Nanobody design against the growth inhibitor PemK

The target was the growth inhibitor PemK from Faecalitalea cylindroides, or possibly one domain of that protein.

Target sequence: MIQTSTIITIIHSRRHREMVRYGDVHWCSLPTYNDFILDKNRPCLIISNDFQNQGSSTVQVCPLTTSMKRMDLPCHVHTHCGVVRTEQILTIDKDTVGRRMGALSDAELRQVKTSLMVQLGIL

Starting nanobody: QVQLVESGGGLVQAGGSLRLSCAASGFTVSTNDMWWYRQAPGKEREWVAAIESGGGTTWYADSVKGRFTISRDNAKNTVYLQMNSLKPEDTAVYYCNVGITVGGRIVGDYWGQGTQVTVSA

Co-folded model of the target and the binder:
């Protein structure tokens, strides 16, 4: 005899998953330099649109860094969450997107959009 | 058995400093991302600082940037939060946290009991 209440309890006790939305910054697991081990974590900006974010197993992200370079580059967007590296456009498994750390402002997101268009040769 | 024990909280006047400690057991702090969170009465728990595994890159919430410093002592398996220029709005219970990952997915999420920090005007 299958215990229906046990199955329902398991379903309702499922761990709360972070909602993934365009413009949010999440702590994400990324591939390391040496291999495909996903133990390298850092903040990443969600740059995929919300239709993909909701409906797909993957999302596109750009990582953030705390400090850079001797020269500002158009592909590096300075935000209150860190410096977005728009030259590093990554597709990652949504299950490797961790805790939400914040979101960029609309003004910061406009800068990121411009930087991405430059990186992709659109501008 | 993963265990985190915070200490070093207390009452301090605005402009003062405190150093919080988080003694960890059951895992190695240097190979895991470590976090400080805080929760003020009636508010949601919010992240404050993080230190990456390995190279130890640090990240801070805007509200504490430039005032707080997260660090670790690998020999003592301990994480610290140095809090300078404290403000009354820093009043909260401070929690140490580790998320244990396998293959990039969190399989364990462990919290300490918390330590109270109260900053008086």

The site centred on a group of strand residues, including the target's Trp27, Arg99 and Met101, bordered by loops and a helix. In the starting model, the binder's Asp33, Trp35 and Trp59 gathered around the target's Trp27, while its Tyr37 and Asp109 made polar contacts with the target's Arg99. Numbering runs sequentially along each chain and follows no antibody scheme. All structures and outcomes here came from computer prediction of the interface, and none from an experiment.

Trial 1. Thr101Tyr, in CDR3, scored far below the starting design. The threonine had only grazed the target's Asp39, and with tyrosine the complex could not be modelled confidently. So slight a contact did not explain the drop, though the large ring may have been hard to accommodate in this setting.

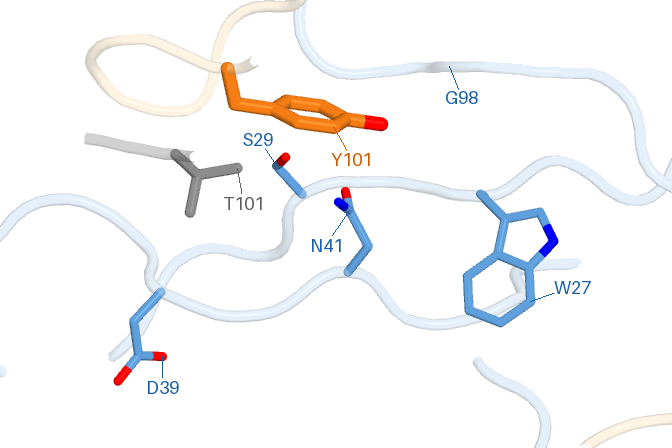
Thr101Tyr near the target's Trp27, Ser29, Asp39 and Asn41, with the old side chain gray, the new one orange and target residues blue. Only one of the repeated predictions is pictured each time, with dashes for its possible hydrogen bonds; some don't hold up in repeat predictions, and the text doesn't count them.

Trial 2. Gly99Asp, also in CDR3, scored far below the starting design. The binder's glycine had just reached the target's Arg99. An aspartate might have paired with that arginine, but no reliable pose emerged, suggesting that the position lacked room for a side chain or needed glycine's backbone freedom.

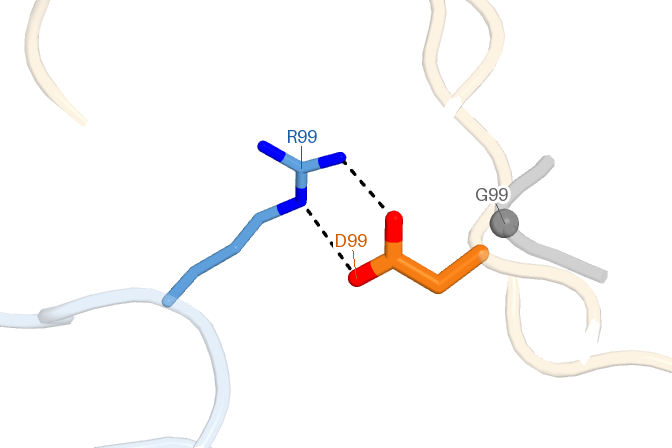
The binder's Gly99Asp replacement beside the target's Arg99.

Trial 3. Glu52Asn, in CDR2, scored about level with the starting design, which was retained. Like the glutamate, the asparagine rested against the target's Trp27, and it added a hydrogen bond to the backbone of the target's Asn41. A neutral polar residue thus seemed an adequate substitute at this stage, although the extra bond brought no net gain.

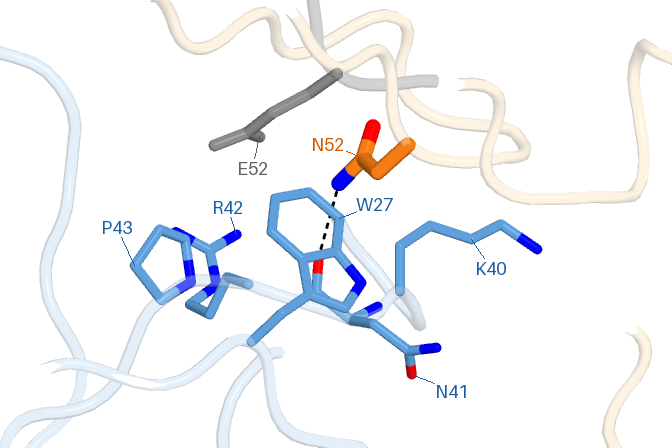
Glu52Asn with the target's Trp27, Lys40, Asn41, Arg42 and Pro43.

Trial 4. With Glu52Met, the design scored far below the start. The glutamate's contact with the target's Trp27 gave way to an uncertain pose. Methionine often sits well against aromatic rings, but the target's Asn41 and Arg42 lay close by and may have called for a polar tip.

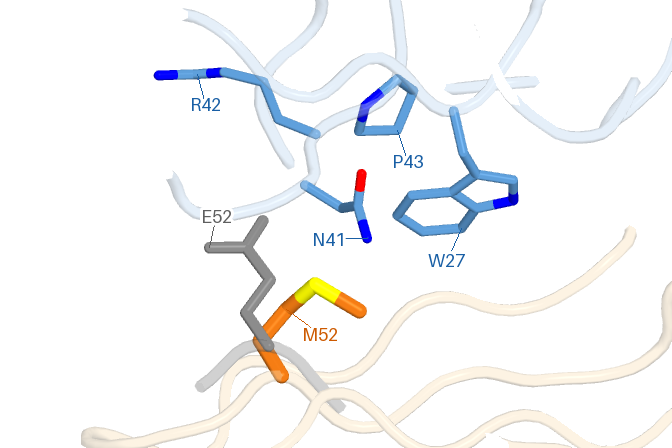
Glu52Met with the target's Trp27, Asn41, Arg42 and Pro43.

Trial 5. Glu52Leu scored far below the starting design as well. The model gave no dependable placement in which leucine could take over the contact with the target's Trp27. Since the similarly sized asparagine had been tolerated, lost polarity was a likelier cause than size.

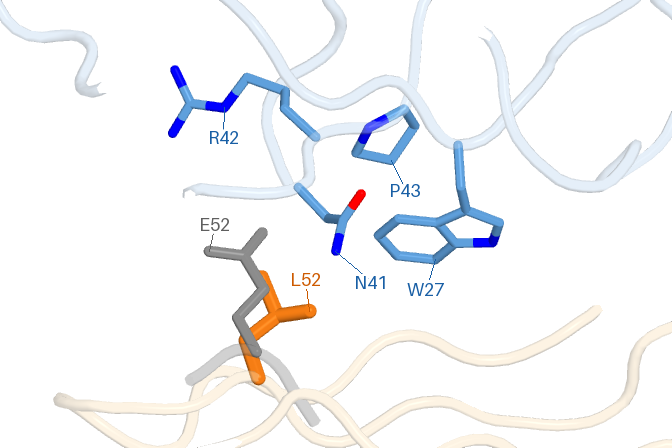
Glu52Leu with the target's Trp27, Asn41, Arg42 and Pro43.

Trial 6. Arg105Glu, in CDR3, scored far below the starting design. The arginine had formed a salt bridge with the target's Asp93 and lain against its Asp95. Reversing the charge presumably turned attraction to these two acids into repulsion, and the variant had no confidently predicted binding mode.

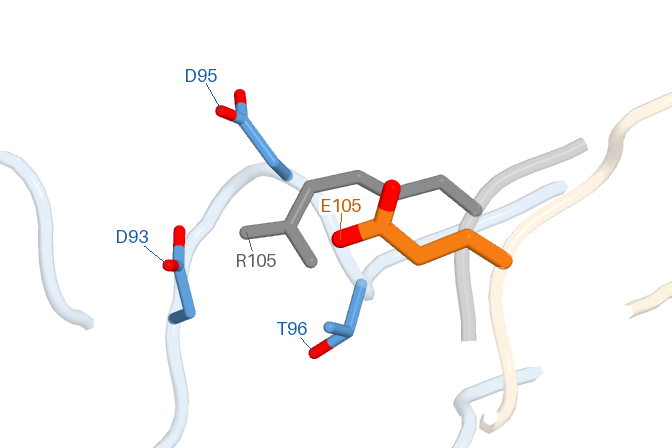
Arg105Glu, with the variant laid onto the earlier design's pose, near the target's Asp93, Asp95 and Thr96.

Trial 7. Thr57Asp, in CDR2, scored above the starting design and was carried forward as the best design so far. The threonine had merely brushed the target's Thr66, whereas the aspartate formed a salt bridge with the target's Lys40. The binder's Glu52 also gained contacts with the target's Lys40 and Asn41. The benefit probably came from giving a little-used position a charge that complemented the nearby basic residues.

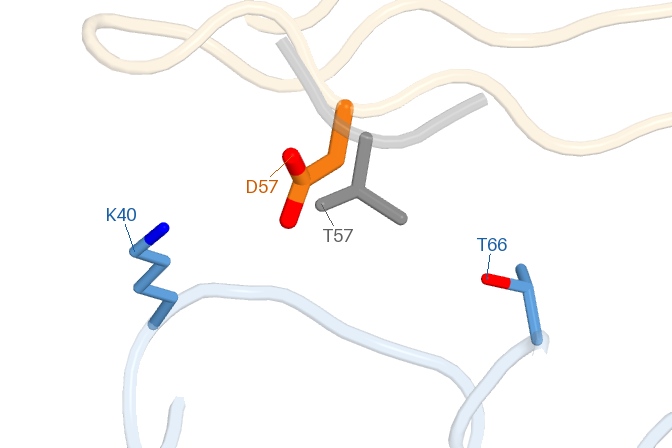
Thr57Asp with the target's Lys40 and Thr66.

Trial 8. Glu52Met, now on the design carrying Asp57, scored far below the best design so far. The glutamate had been touching the target's Trp27, Lys40 and Asn41, and with methionine the pose again became uncertain. The added acid at binder position 57 evidently did not relieve the apparent need for polarity at 52.

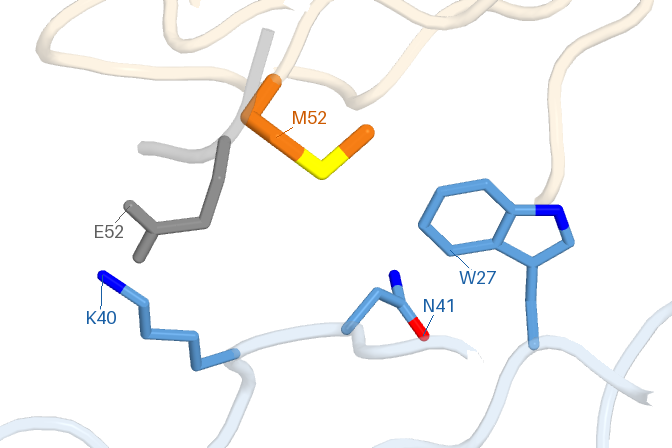
Glu52Met with the target's Trp27, Lys40 and Asn41.

Trial 9. Val98Glu, in CDR3, gave a design that scored far below the best so far. The valine had made only marginal contact with the target's Arg99, and the glutamate variant could not be placed reliably. The contacts offered little explanation, but valine may have been supporting the strand that leads into CDR3.

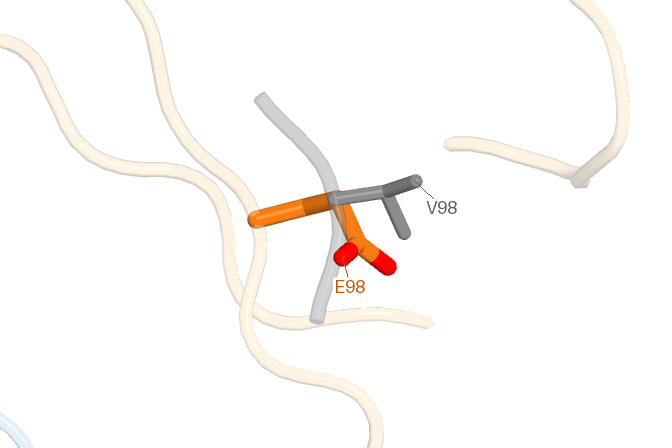
The binder's Val98Glu replacement, with no target residue close enough to be drawn.

Trial 10. Val98Gln also scored far below the best design so far. Where valine had grazed the target's Arg99, glutamine made no consistent contact, and the pose shifted. The binder's Tyr37 and Trp111 gained packing against the target's Arg99, but its Trp35 lost contact with the target's Met101 and its Trp47 lost the hydrogen bond to that residue's backbone. The binder's Glu52 also left the target's Lys40. With both an acid and an amide scoring poorly, charge alone could not be responsible, and valine's compact, hydrophobic shape may have mattered.

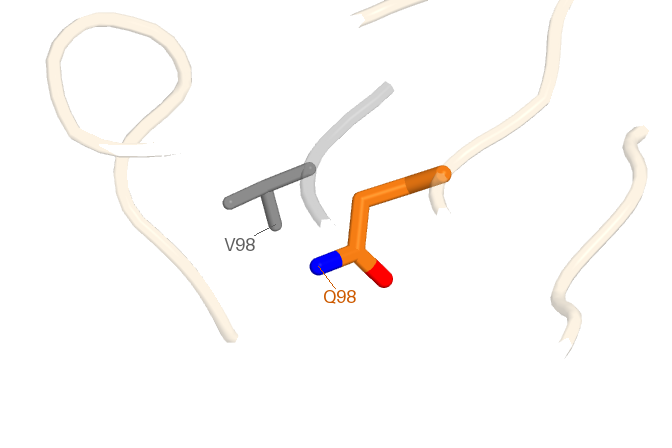
The binder's Val98Gln replacement, with no target residue near enough to appear.

Trial 11. Glu52Tyr scored far below the best design so far. No trustworthy pose replaced the one in which glutamate met the target's Trp27, Lys40 and Asn41. Despite its hydroxyl, tyrosine is bulky and largely nonpolar, so the result fitted a preference for a modestly sized polar side chain.

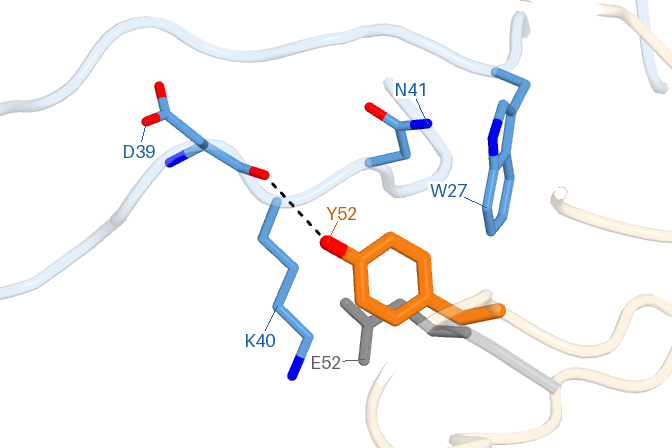
Glu52Tyr with the target's Trp27, Asp39, Lys40 and Asn41.

Trial 12. After Gly99Asn, the design scored far below the best so far. The glycine's faint contact with the target's Arg99 was again exchanged for an unresolved pose. Neutral asparagine fared like aspartate, which pointed to crowding or backbone geometry more than charge.

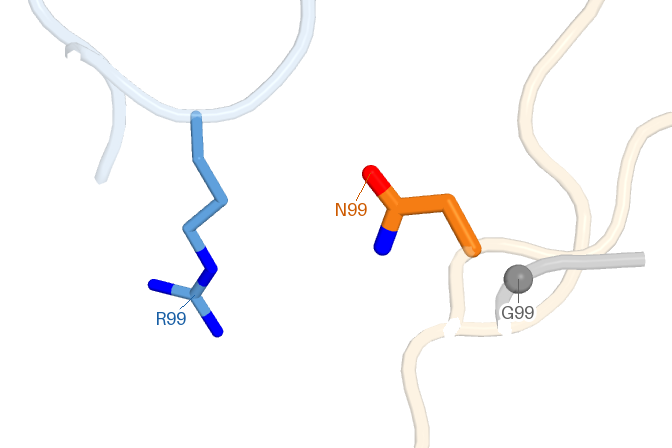
The binder's Gly99Asn replacement beside the target's Arg99.

Trial 13. Asn97Gln, at the base of CDR3, scored far below the best design so far. The asparagine had hydrogen-bonded to the target's Arg99. Glutamine offers the same amide on a chain one carbon longer, yet the model could not settle on a pose, suggesting that this contact depended on exact reach.

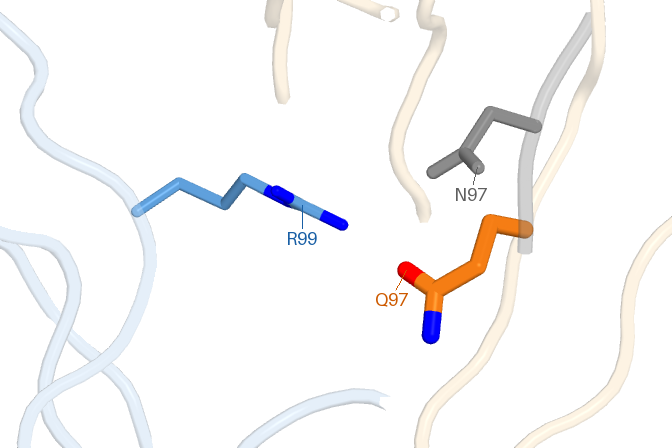
Asn97Gln beside the target's Arg99.

Trial 14. Thr101Tyr, this time alongside Asp57, scored above the best design so far and took its place. The threonine had no persistent contact in this background, and the tyrosine only skimmed the target's Trp27, Ser29 and Asn41. The pose shifted, however, and the binder's Glu52 formed salt bridges with the target's Lys40 and Arg42 while giving up its contact with Asn41. The binder's Asp57 switched its salt bridge from the target's Lys40 to Arg42. The gain plausibly came more from this rearranged charge network than from the ring's own contacts. The same replacement had scored far below the start in trial 1, so its value appeared to depend on Asp57.

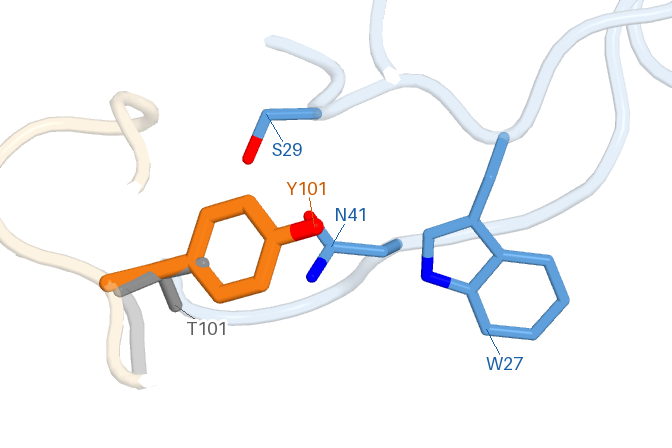
Thr101Tyr, with the old binder laid onto the new pose, near the target's Trp27, Ser29 and Asn41.

Trial 15. Gly104Leu, in CDR3, scored below the best design so far, which kept Asp57 and Tyr101. The glycine had lightly touched the target's Ser29 and Thr96. Leucine packed against both and against the target's Pro31, and its backbone hydrogen-bonded to Ser29. Elsewhere, though, the binder's Glu52 lost its salt bridge to the target's Arg42. That loss, or strain in the loop, may have outweighed the added local contact.

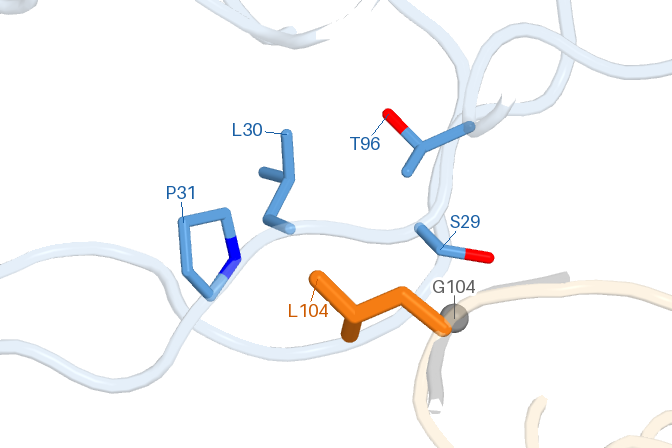
Gly104Leu with the target's Ser29, Leu30, Pro31 and Thr96.

Trial 16. Arg105Pro scored far below the best design so far. The arginine had paired with the target's Asp93 and rested on its Asp95 and Thr96, whereas the proline variant had no credible pose. Proline may have distorted the loop, but it shared with glutamate the removal of the positive charge, the simplest explanation for both results.

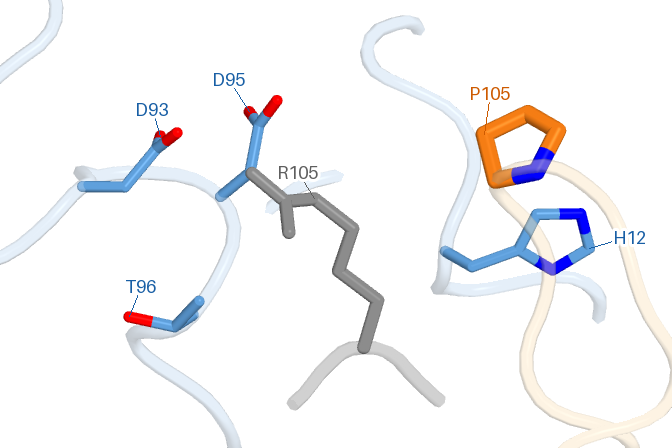
Arg105Pro, with the variant laid onto the earlier design's pose, near the target's His12, Asp93, Asp95 and Thr96.

Trial 17. Ala50Ser, in CDR2, scored far below the best design so far. The alanine's methyl group had sat against the target's Trp27, and adding a hydroxyl left the pose in doubt. A snug, nonpolar spot beside the ring may have offered that group neither room nor a hydrogen-bonding partner.

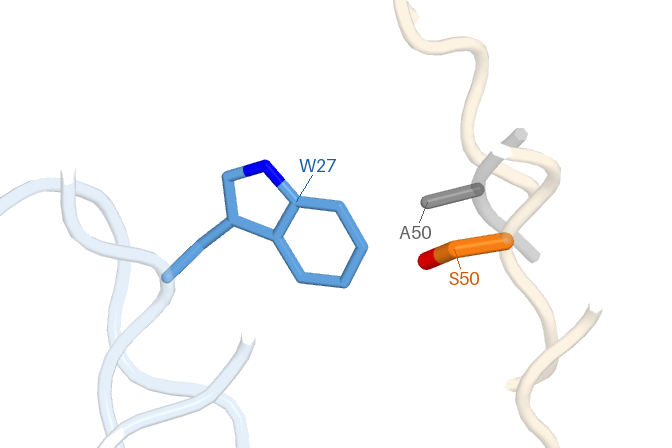
Ala50Ser beside the target's Trp27.

The overall best was the design from trial 14, carrying Thr57Asp and Thr101Tyr. It scored far above the start, and its interface was predicted with confidence.

Final nanobody: QVQLVESGGGLVQAGGSLRLSCAASGFTVSTNDMWWYRQAPGKEREWVAAIESGGGDTWYADSVKGRFTISRDNAKNTVYLQMNSLKPEDTAVYYCNVGIYVGGRIVGDYWGQGTQVTVSA

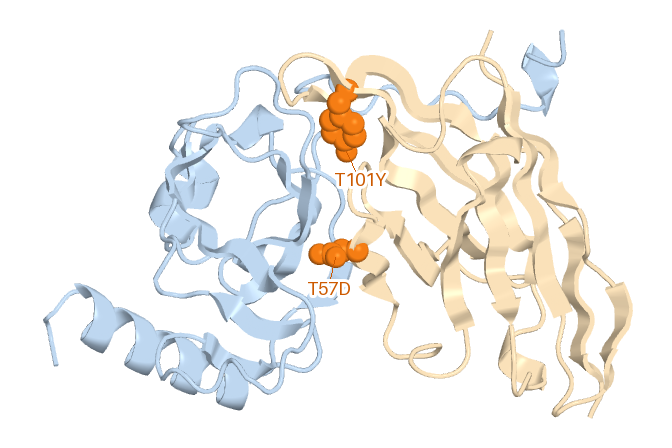
The whole final complex, with the target pale blue, the binder pale orange and the side chains that differ from the start as orange spheres.

The predictions favored a close fit around the target's Trp27, supplied by the binder's Asp33, Trp35, Ala50, Glu52 and Trp59. The binder's Trp35 and Trp47 also covered the target's Met101, and its Trp59 reached the target's Pro43 and Leu64 to Thr66. At the target's His80, the binder's Asp62 packed and its Lys65 bonded to the backbone. Of all these binder positions only 50 and 52 were varied, so the roles of the others rested on modelled contacts alone.

Around that core, the predictions favored complementary charge: acids at binder positions 52 and 57 for the target's Lys40 and Arg42, and arginine at 105 for its Asp93. The target's Arg99 was held by the binder's short Asn97 amide, together with the untested Tyr37 and Asp109. Tyrosine at binder position 101 was favored only with Asp57 present, and asparagine at 52 was tolerated in the starting design but not tried later. On this evidence, the binder changes to avoid were hydrophobic or aromatic residues at 52, a hydroxyl at 50, a longer amide at 97, long polar residues in place of Val98, side chains in place of Gly99 or bulk at Gly104, and loss of the positive charge at 105.